Biochemist: The target is a MerR family transcriptional regulator from Calditrichota: MKGQFFMDEIVRVTMNIDQAELLKVREVCELLSISPHTLRYWEKEFEGYLNPYRSKGGHRLYDDHNIRKLLEIRFLLKEELYSINGAKNRLNISARNR

The starting design is a 93-residue minibinder: MTELERLRKELEGMTVEEIKELMKEEIKKIIEEAKKVKKPKRLLRRLIRIFLSYSEEKLEEIEKVEDPKEAIRLFAEIQSFGESLAKLIAKSN

Here is the predicted structure of the unmutated complex.
């Protein structure tokens, strides 16, 4: 009962939220408080796990799914202090383990 | 010292059930602060939507947790996301 009330409250907050908009690199960097260099580095290192869309002009575009993955990566690297390879292992990404 | 390390010291000795209740209260607090913004910009609205689905997922995860250290990690993930929201709220006036 209490859990359903909490979920109902969350639904009401989202009623006026924009749908289906993809975020550009600059917007993602603002959201996560990271530099474009850091974002590009993570895209390269976590290729296959992060799969941003491409516009017709070749620009990267991010949906909510990829943004949540970026939040995971940020927490692993900045708060749990994993190495890049350690974070890949934690996320069950195929990485060479040494 | 990371915030996760600080939280583990501050919440040492708490049960998973107590940490779960703290996490629920933190999520409510974050949502209430976001609701105070009358005309949130599109980026803030997007981050609110992502937070709602993220927090729902974390609430499901903590139901399966038996180790207090793991429960504290989930709580810290919510606080870290809340910090990102707070920064955008501050930019919104």
């Amino acid at each position: 009962m209490k859990g359903q009330f909490f979920m109902d409250e969350i639904v009401r907050v989202t009623m006026n939220i924009d749908q289906a908009e993809l975020l550009k690199v600059r917007e993602v960097c603002e959201l996560l408080s990271i530099s474009p260099h850091t974002l590009r580095y993570w895209e390269k290192e976590f290729e296959g796990y992060l799969n941003p869309y491409r516009s017709k002009g070749g620009h990267r575009l991010y949906d909510d799914h990829n943004i949540r993955k970026l939040l995971e990566i940020r927490f692993l690297l900045k708060e749990e202090l994993y190495s890049i390879n350690g974070a890949k292992n934690r996320l069950n990404i195929s990485a060479r383990n040494r | 010292m990371t915030e996760l390390e600080r939280l583990r010291k501050e919440l040492e000795g708490m049960t998973v059930e107590e940490i779960k209740e703290l996490m629920k209260e933190e999520i409510k607090k974050i949502i209430e602060e976001a609701k105070k913004v009358k005309k949130p910009k599109r980026l803030l609205r997007r981050l609110i939507r992502i937070f709602l689905s993220y927090s729902e997922e974390k609430l499901e995860e903590i139901e399966k947790v038996e180790d207090p250290k793991e429960a504290i990690r989930l709580f810290a993930e919510i606080q870290s996301f809340g910090e990102s929201l707070a920064k955008l709220i501050a930019k919104s006036n």

How does it sit?

Structural biologist: Its third helix runs past target Ile10, Ile17, Asp64 and Arg68, its fourth lies against target Leu71, Arg74 and Phe75, and its N-terminus meets target Glu79. These structures and all outcomes are model predictions, so experiments might show something different. Each round is compared with the best design so far, the reference.

Biochemist: What happens with S53Q, S55L, E83N and S84E?

Structural biologist: Binder Ser53 and Ser84 hydrogen-bond to target Arg68 and Arg74 respectively; the other two make no lasting contact. The variant scores far below the reference. Glu84 pairs with target Arg74 but sits near target Glu79, while binder Gln53 and Thr2 lose their contacts. Any of these changes could contribute.

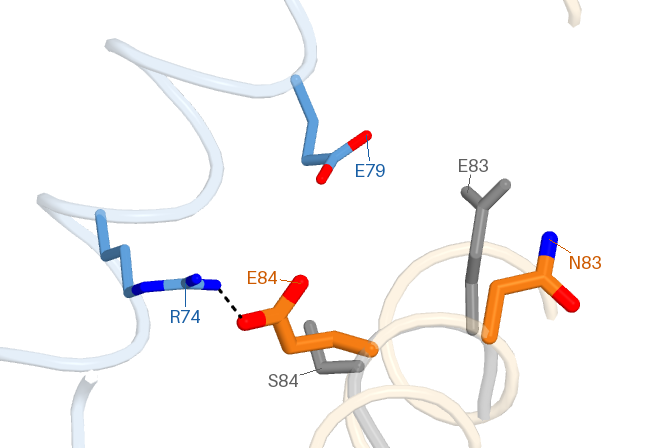
S84E and E83N near target Arg74 and Glu79, with old side chains gray, new ones orange and target residues blue. Throughout, dashed lines are the polar contacts of just the one model drawn; the text goes by what most predictions agree on, which may be fewer bonds.

Biochemist: And Y54S, E57R, A76K and E77D?

Structural biologist: Binder Tyr54 grazes target Arg68, Glu57 forms a salt bridge with it, and Ala76 and Glu77 rest on target Phe75. This set is computed to be strongly unfavorable. Lys76 pairs with target Glu80, but Arg57 puts positive charge beside target Arg68, plausibly turning attraction into repulsion.

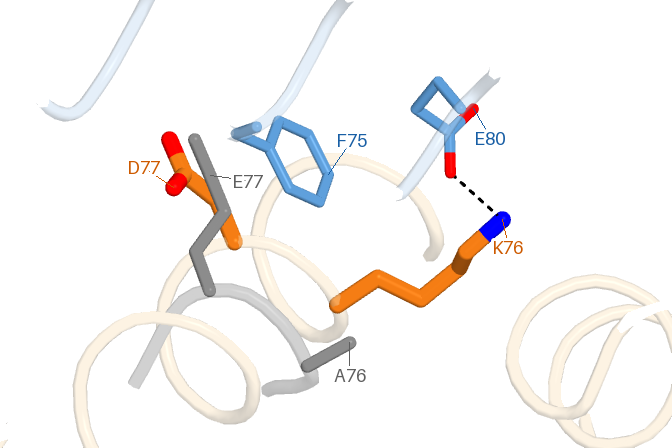
A76K and E77D beside target Phe75 and Glu80.

Biochemist: What about S80Q alone?

Structural biologist: Binder Ser80, in helix four, lies against target Phe75. The mutant scores below the reference. Gln80 hydrogen-bonds to target Arg74 and Glu79, while binder Leu43 leaves target Glu30. The contacts offer no clear explanation.

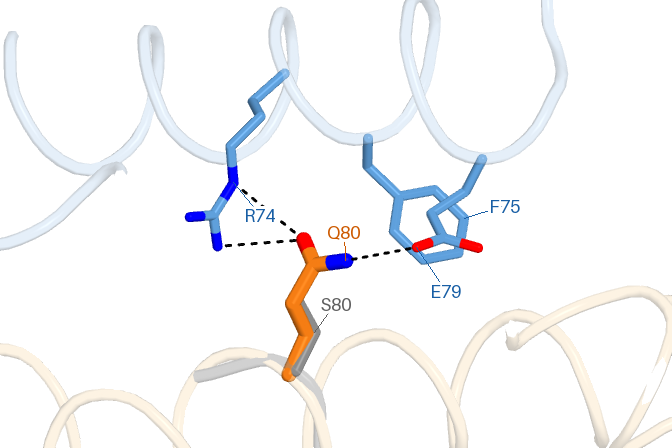
S80Q with target Arg74, Phe75 and Glu79.

Biochemist: How does L88D fare?

Structural biologist: Binder Leu88, late in helix four, leans on target Glu30. With aspartate, the design is far less likely to bind, by the model. Asp88 only brushes target Leu31, and N-terminal hydrogen bonds to target Glu79 disappear. A short acid probably packs poorly beside a glutamate.

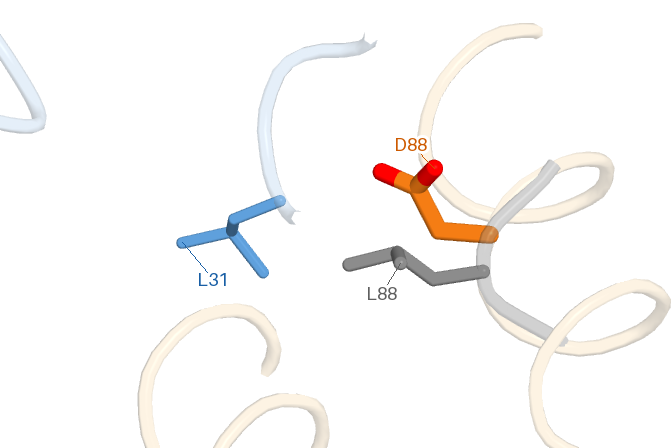
L88D near target Leu31.

Biochemist: What do K35Y, R49F, E56R and A76W do?

Structural biologist: Binder Lys35 skims target Glu9, Arg49 touches target Ile17 and pairs with target Asp64, Glu56 has no steady partner, and Ala76 meets target Phe75. The combination is computed to be unfavorable. Tyr35, Phe49 and Trp76 contact target Ile10, Gln19 and Phe75 respectively, perhaps too little to offset losing that salt bridge and binder Thr2's contacts.

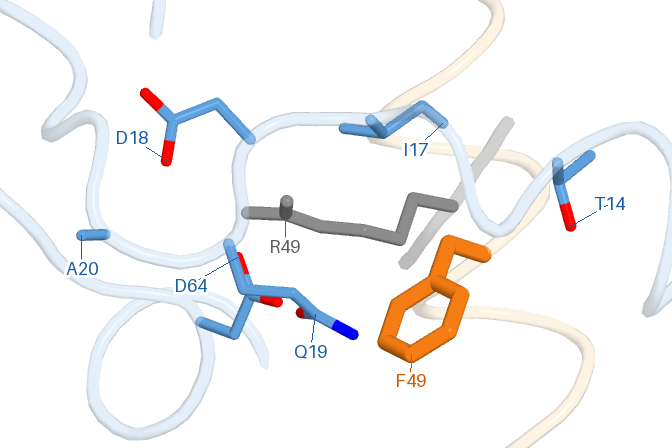
R49F among target Ile17, Gln19 and Asp64.

Biochemist: And R49K?

Structural biologist: Binder Arg49 reaches from helix three to target Ile17 and Asp64. Lysine scores about level with it, so the reference stands. Lys49 leaves the isoleucine but keeps the salt bridge, which may be enough.

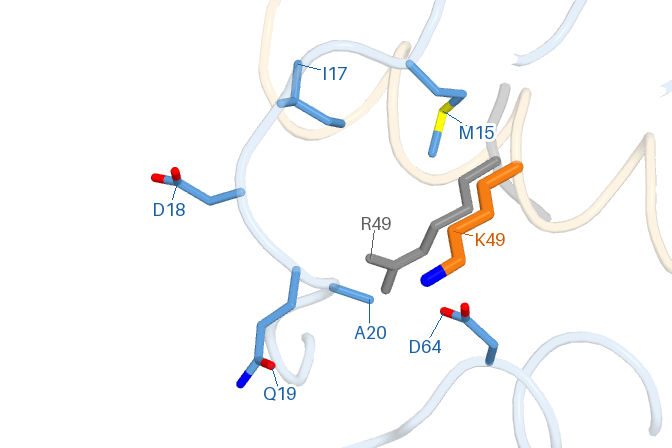
R49K near target Ile17 and Asp64.

Biochemist: What about S84D?

Structural biologist: Binder Ser84, in helix four, hydrogen-bonds to target Arg74. The mutant scores above the starting design and becomes the reference. Asp84 turns that contact into a salt bridge, the likely source of the gain. Glutamate made this bridge too, but it is longer, approached target Glu79 and came with other mutations.

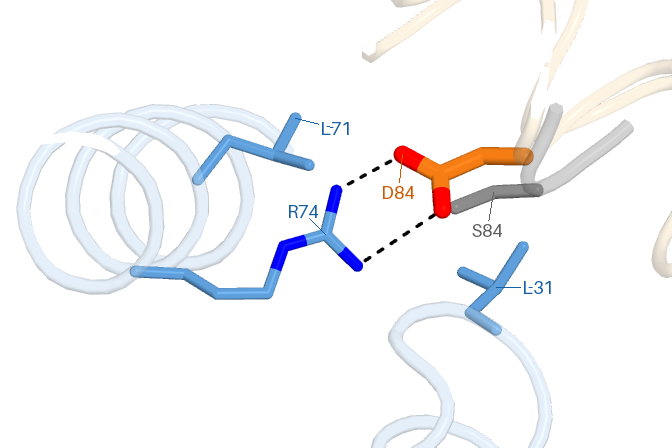
S84D with target Leu31, Leu71 and Arg74.

Biochemist: How about E5D, R45L, R46M and E56L?

Structural biologist: Binder Glu5 grazes target Leu81, Arg45 rests on target Ile17, and Glu56 skims the target's N-terminal region. Binder Arg46 contacts target Glu21, Leu23 and Asp64. The variant is less likely to bind, by the model. Leu45 and Met46 preserve much of the packing, but methionine loses the bridge to target Asp64 and the hydrogen bond to target Glu21's backbone. No single cause is isolated.

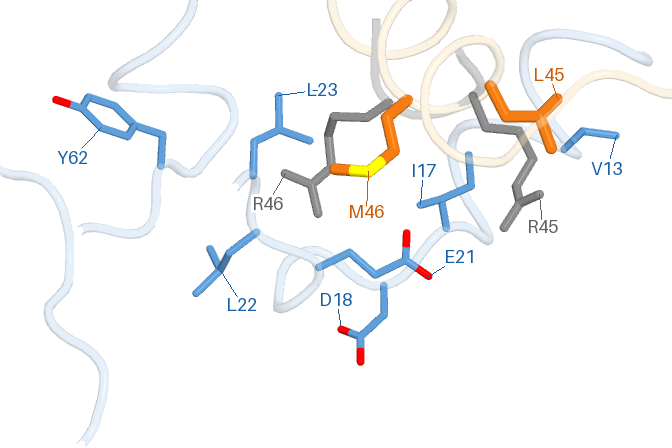
R46M and R45L beside target Ile17, Glu21 and Leu23.

Biochemist: And E56V by itself?

Structural biologist: Binder Glu56, in helix three, lightly touches target Gly3, Gln4 and Met7. Valine scores below the reference. It settles against target Met7, a reasonable hydrophobic match that leaves the decline unexplained.

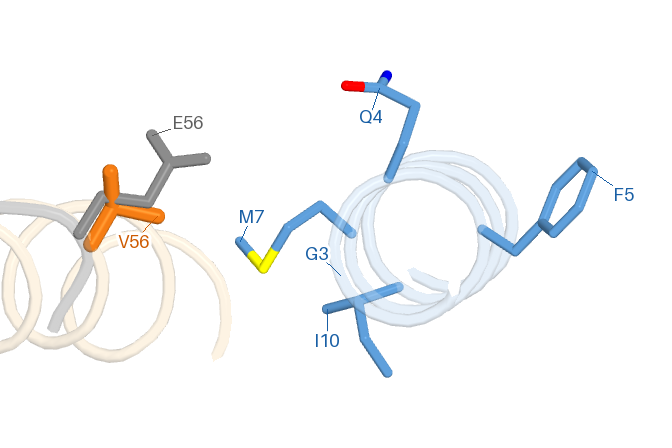
E56V near target Gly3, Gln4, Met7 and Ile10.

Biochemist: What does R49N do?

Structural biologist: In this reference, binder Arg49 touches target Ile17 and bridges to target Glu21 and Asp64. The mutation is computed to be roughly neutral and is not kept. Asn49 hydrogen-bonds to target Asp64, suggesting that an uncharged polar partner can serve.

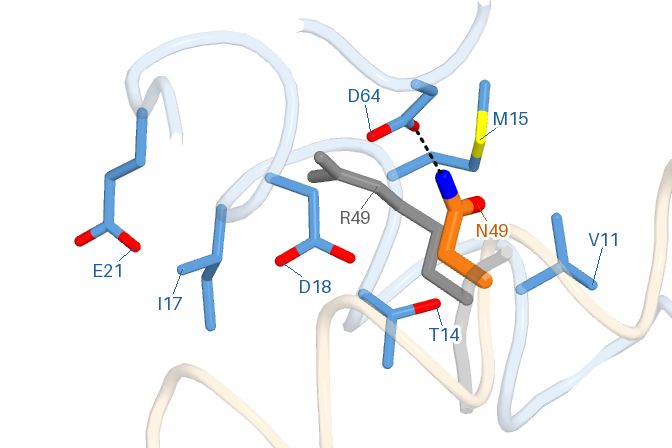
R49N with target Ile17, Glu21 and Asp64.

Biochemist: What happens with S53E, Y54E and E77Q?

Structural biologist: Binder Ser53 hydrogen-bonds to target Arg68, Tyr54 grazes it, and Glu77 lies on target Phe75. This design is more likely to bind, by the model, and all three mutations carry forward. Both new glutamates form salt bridges with target Arg68, while Gln77 stays on the aromatic ring. The added attraction plausibly outweighs binder Glu53's closeness to target Asp64, though individual contributions are unresolved.

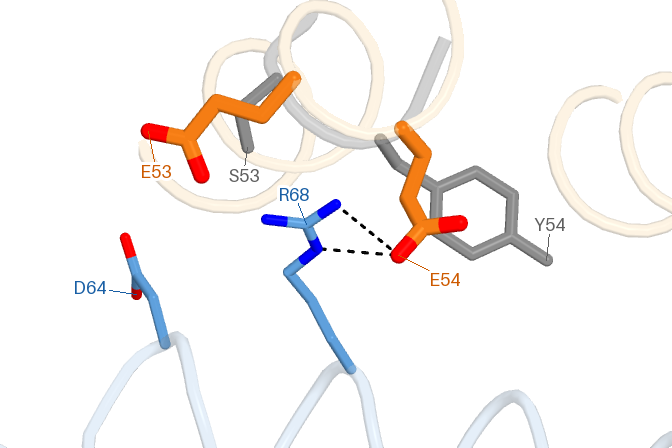
S53E and Y54E beside target Asp64 and Arg68.

Biochemist: And R46L?

Structural biologist: Binder Arg46, in helix three, touches target Leu23, bonds to target Glu21's backbone and pairs with target Asp64. Leucine scores about the same, and arginine stays. Leu46 retains only the contact with target Leu23, so those polar links appear dispensable here.

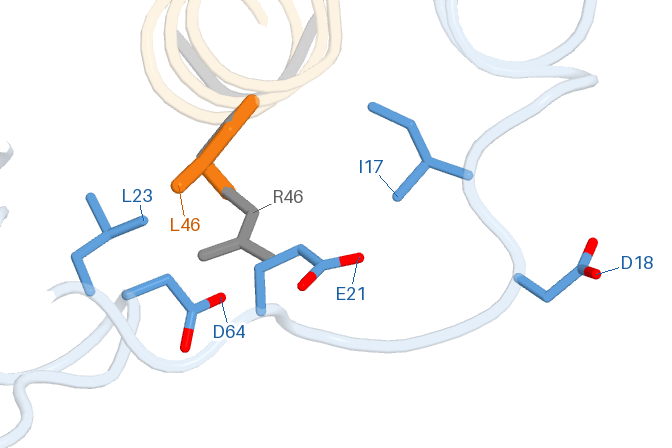
R46L among target Glu21, Leu23 and Asp64.

Biochemist: How do T2H, E56H, R73I and D84S fare?

Structural biologist: Binder Thr2 holds target Glu79 and Leu81, Glu56 skims target Gly3 and Met7, Arg73 meets target Phe75 and Glu80, and Asp84 pairs with target Arg74. The variant scores far below the reference. His2 and Ile73 keep some packing, but the salt bridges to target Glu80 and Arg74 go, as do the N-terminal hydrogen bonds. These losses probably add up.

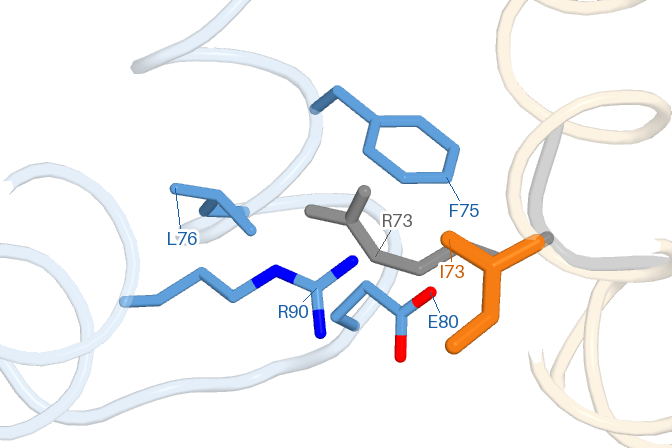
R73I near target Phe75, Glu80 and Arg90.

Biochemist: What about R49K, E53S, E56L and D84S?

Structural biologist: Binder Arg49, Glu53 and Asp84 pair with target Asp64, Arg68 and Arg74 respectively, while Glu56 makes only glancing contact. The set is computed to be unfavorable. Lys49 hardly reaches its partner, Leu56 has none, and the serines offer hydrogen bonds in place of salt bridges. Weaker charge pairing is a likely cause.

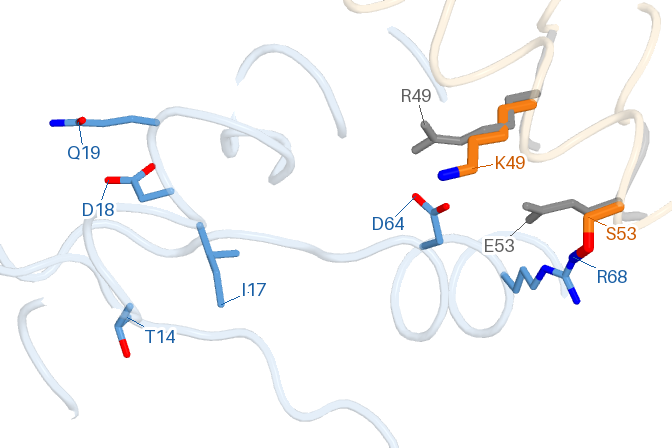
R49K and E53S with target Asp64 and Arg68.

Biochemist: And R49K alone on this reference?

Structural biologist: Binder Arg49 bridges to target Asp64. The mutant is about as likely to bind, by the model, and is not adopted. Lys49 keeps the bridge, which points to the other mutations as the previous round's problem.

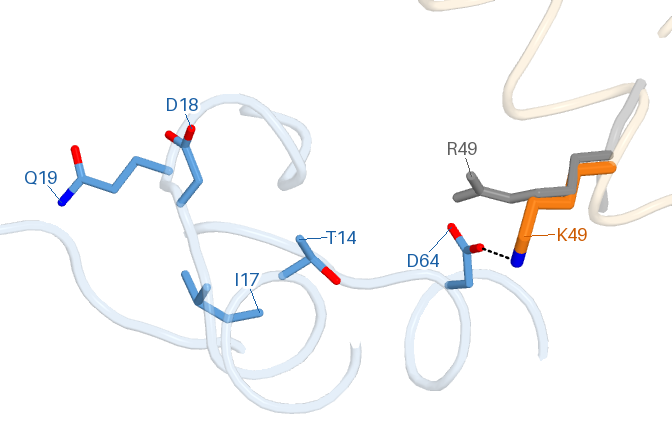
R49K beside target Ile17, Gln19 and Asp64.

Biochemist: What do E3R, L4F, A76T and S80A do?

Structural biologist: The backbones of binder Glu3 and Leu4 hydrogen-bond to target Glu79, Leu4 and Ala76 touch target Phe75, and Ser80 grazes target Arg74. The result scores below the reference. Arg3 gains a salt bridge to target Glu79, but the backbone bonds vanish and Phe4 touches only target Glu80. The binder's N-terminus may be less well seated.

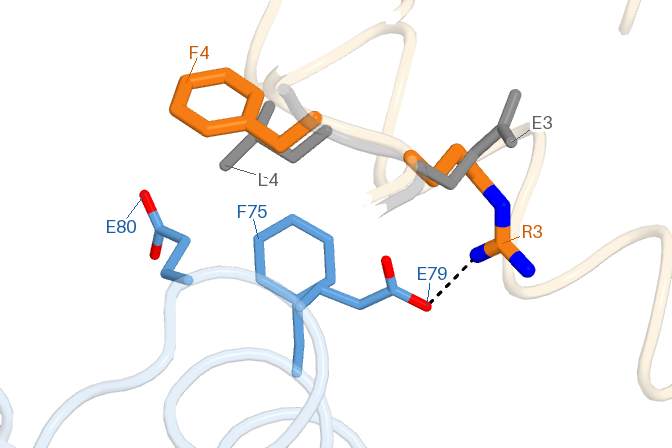
L4F and E3R near target Phe75, Glu79 and Glu80.

Biochemist: How about L43P, R49K, E56V and S80Q?

Structural biologist: Binder Leu43, early in helix three, contacts target Leu23, Glu27, Glu30 and Leu31. Binder Arg49 pairs with target Asp64, Glu56 skims target Gly3 and Met7, and Ser80 brushes target Arg74. Together the mutations are computed to be favorable, and all are kept.

Binder Pro43 touches only target Glu27, Lys49 keeps the bridge and adds target Ile17 and Gln19, Val56 meets target Met7 and Ile10, and Gln80 lies along target Arg74. Alone, R49K was neutral, and E56V and S80Q each scored below earlier references. Proline may reseat the helix to suit them, but its effect is never isolated.

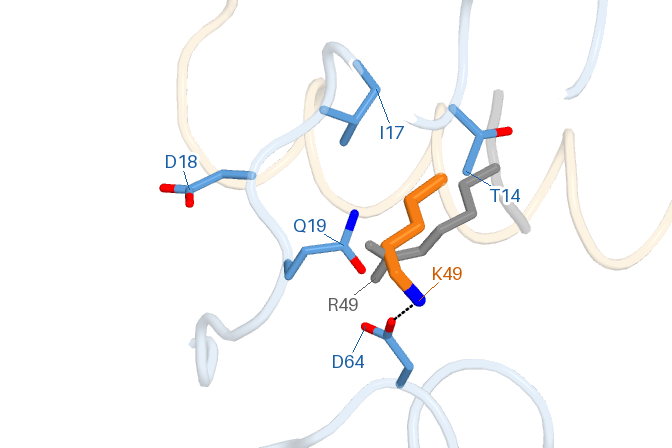
R49K among target Ile17, Gln19 and Asp64.

Biochemist: Which design is best overall?

Structural biologist: That one, carrying L43P, R49K, S53E, Y54E, E56V, E77Q, S80Q and S84D. It scores far above the start, and its interface is predicted with confidence. Its sequence is: MTELERLRKELEGMTVEEIKELMKEEIKKIIEEAKKVKKPKRPLRRLIKIFLEESVEKLEEIEKVEDPKEAIRLFAQIQQFGEDLAKLIAKSN

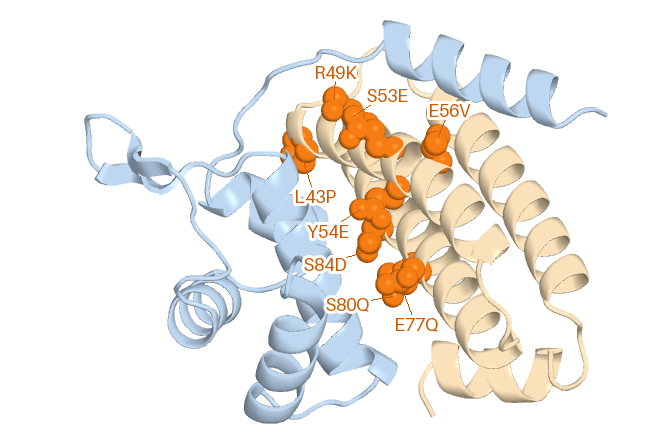
The final complex, with the target pale blue, the binder pale orange and side chains that differ from the start as orange spheres.

Biochemist: So what does this target want from a binder?

Structural biologist: The predictions favor acids facing its arginines. Binder Asp84 against target Arg74 is the clearest case, while binder Glu53, Glu54 and Glu57 around target Arg68 have support from grouped mutations. They also favor keeping binder Leu88 against target Glu30 and Leu31, helix four packed over target Phe75, and the N-terminal backbone bonded to target Glu79.

Binder position 49 accepts arginine, lysine or asparagine opposite target Asp64, and position 46 tolerates leucine. Binder Pro43, Val56 and Gln80 are favored only within their combination. The predictions argue against aspartate at binder position 88, probably against positive charge beside target Arg68, and against assuming that an added contact means a better design.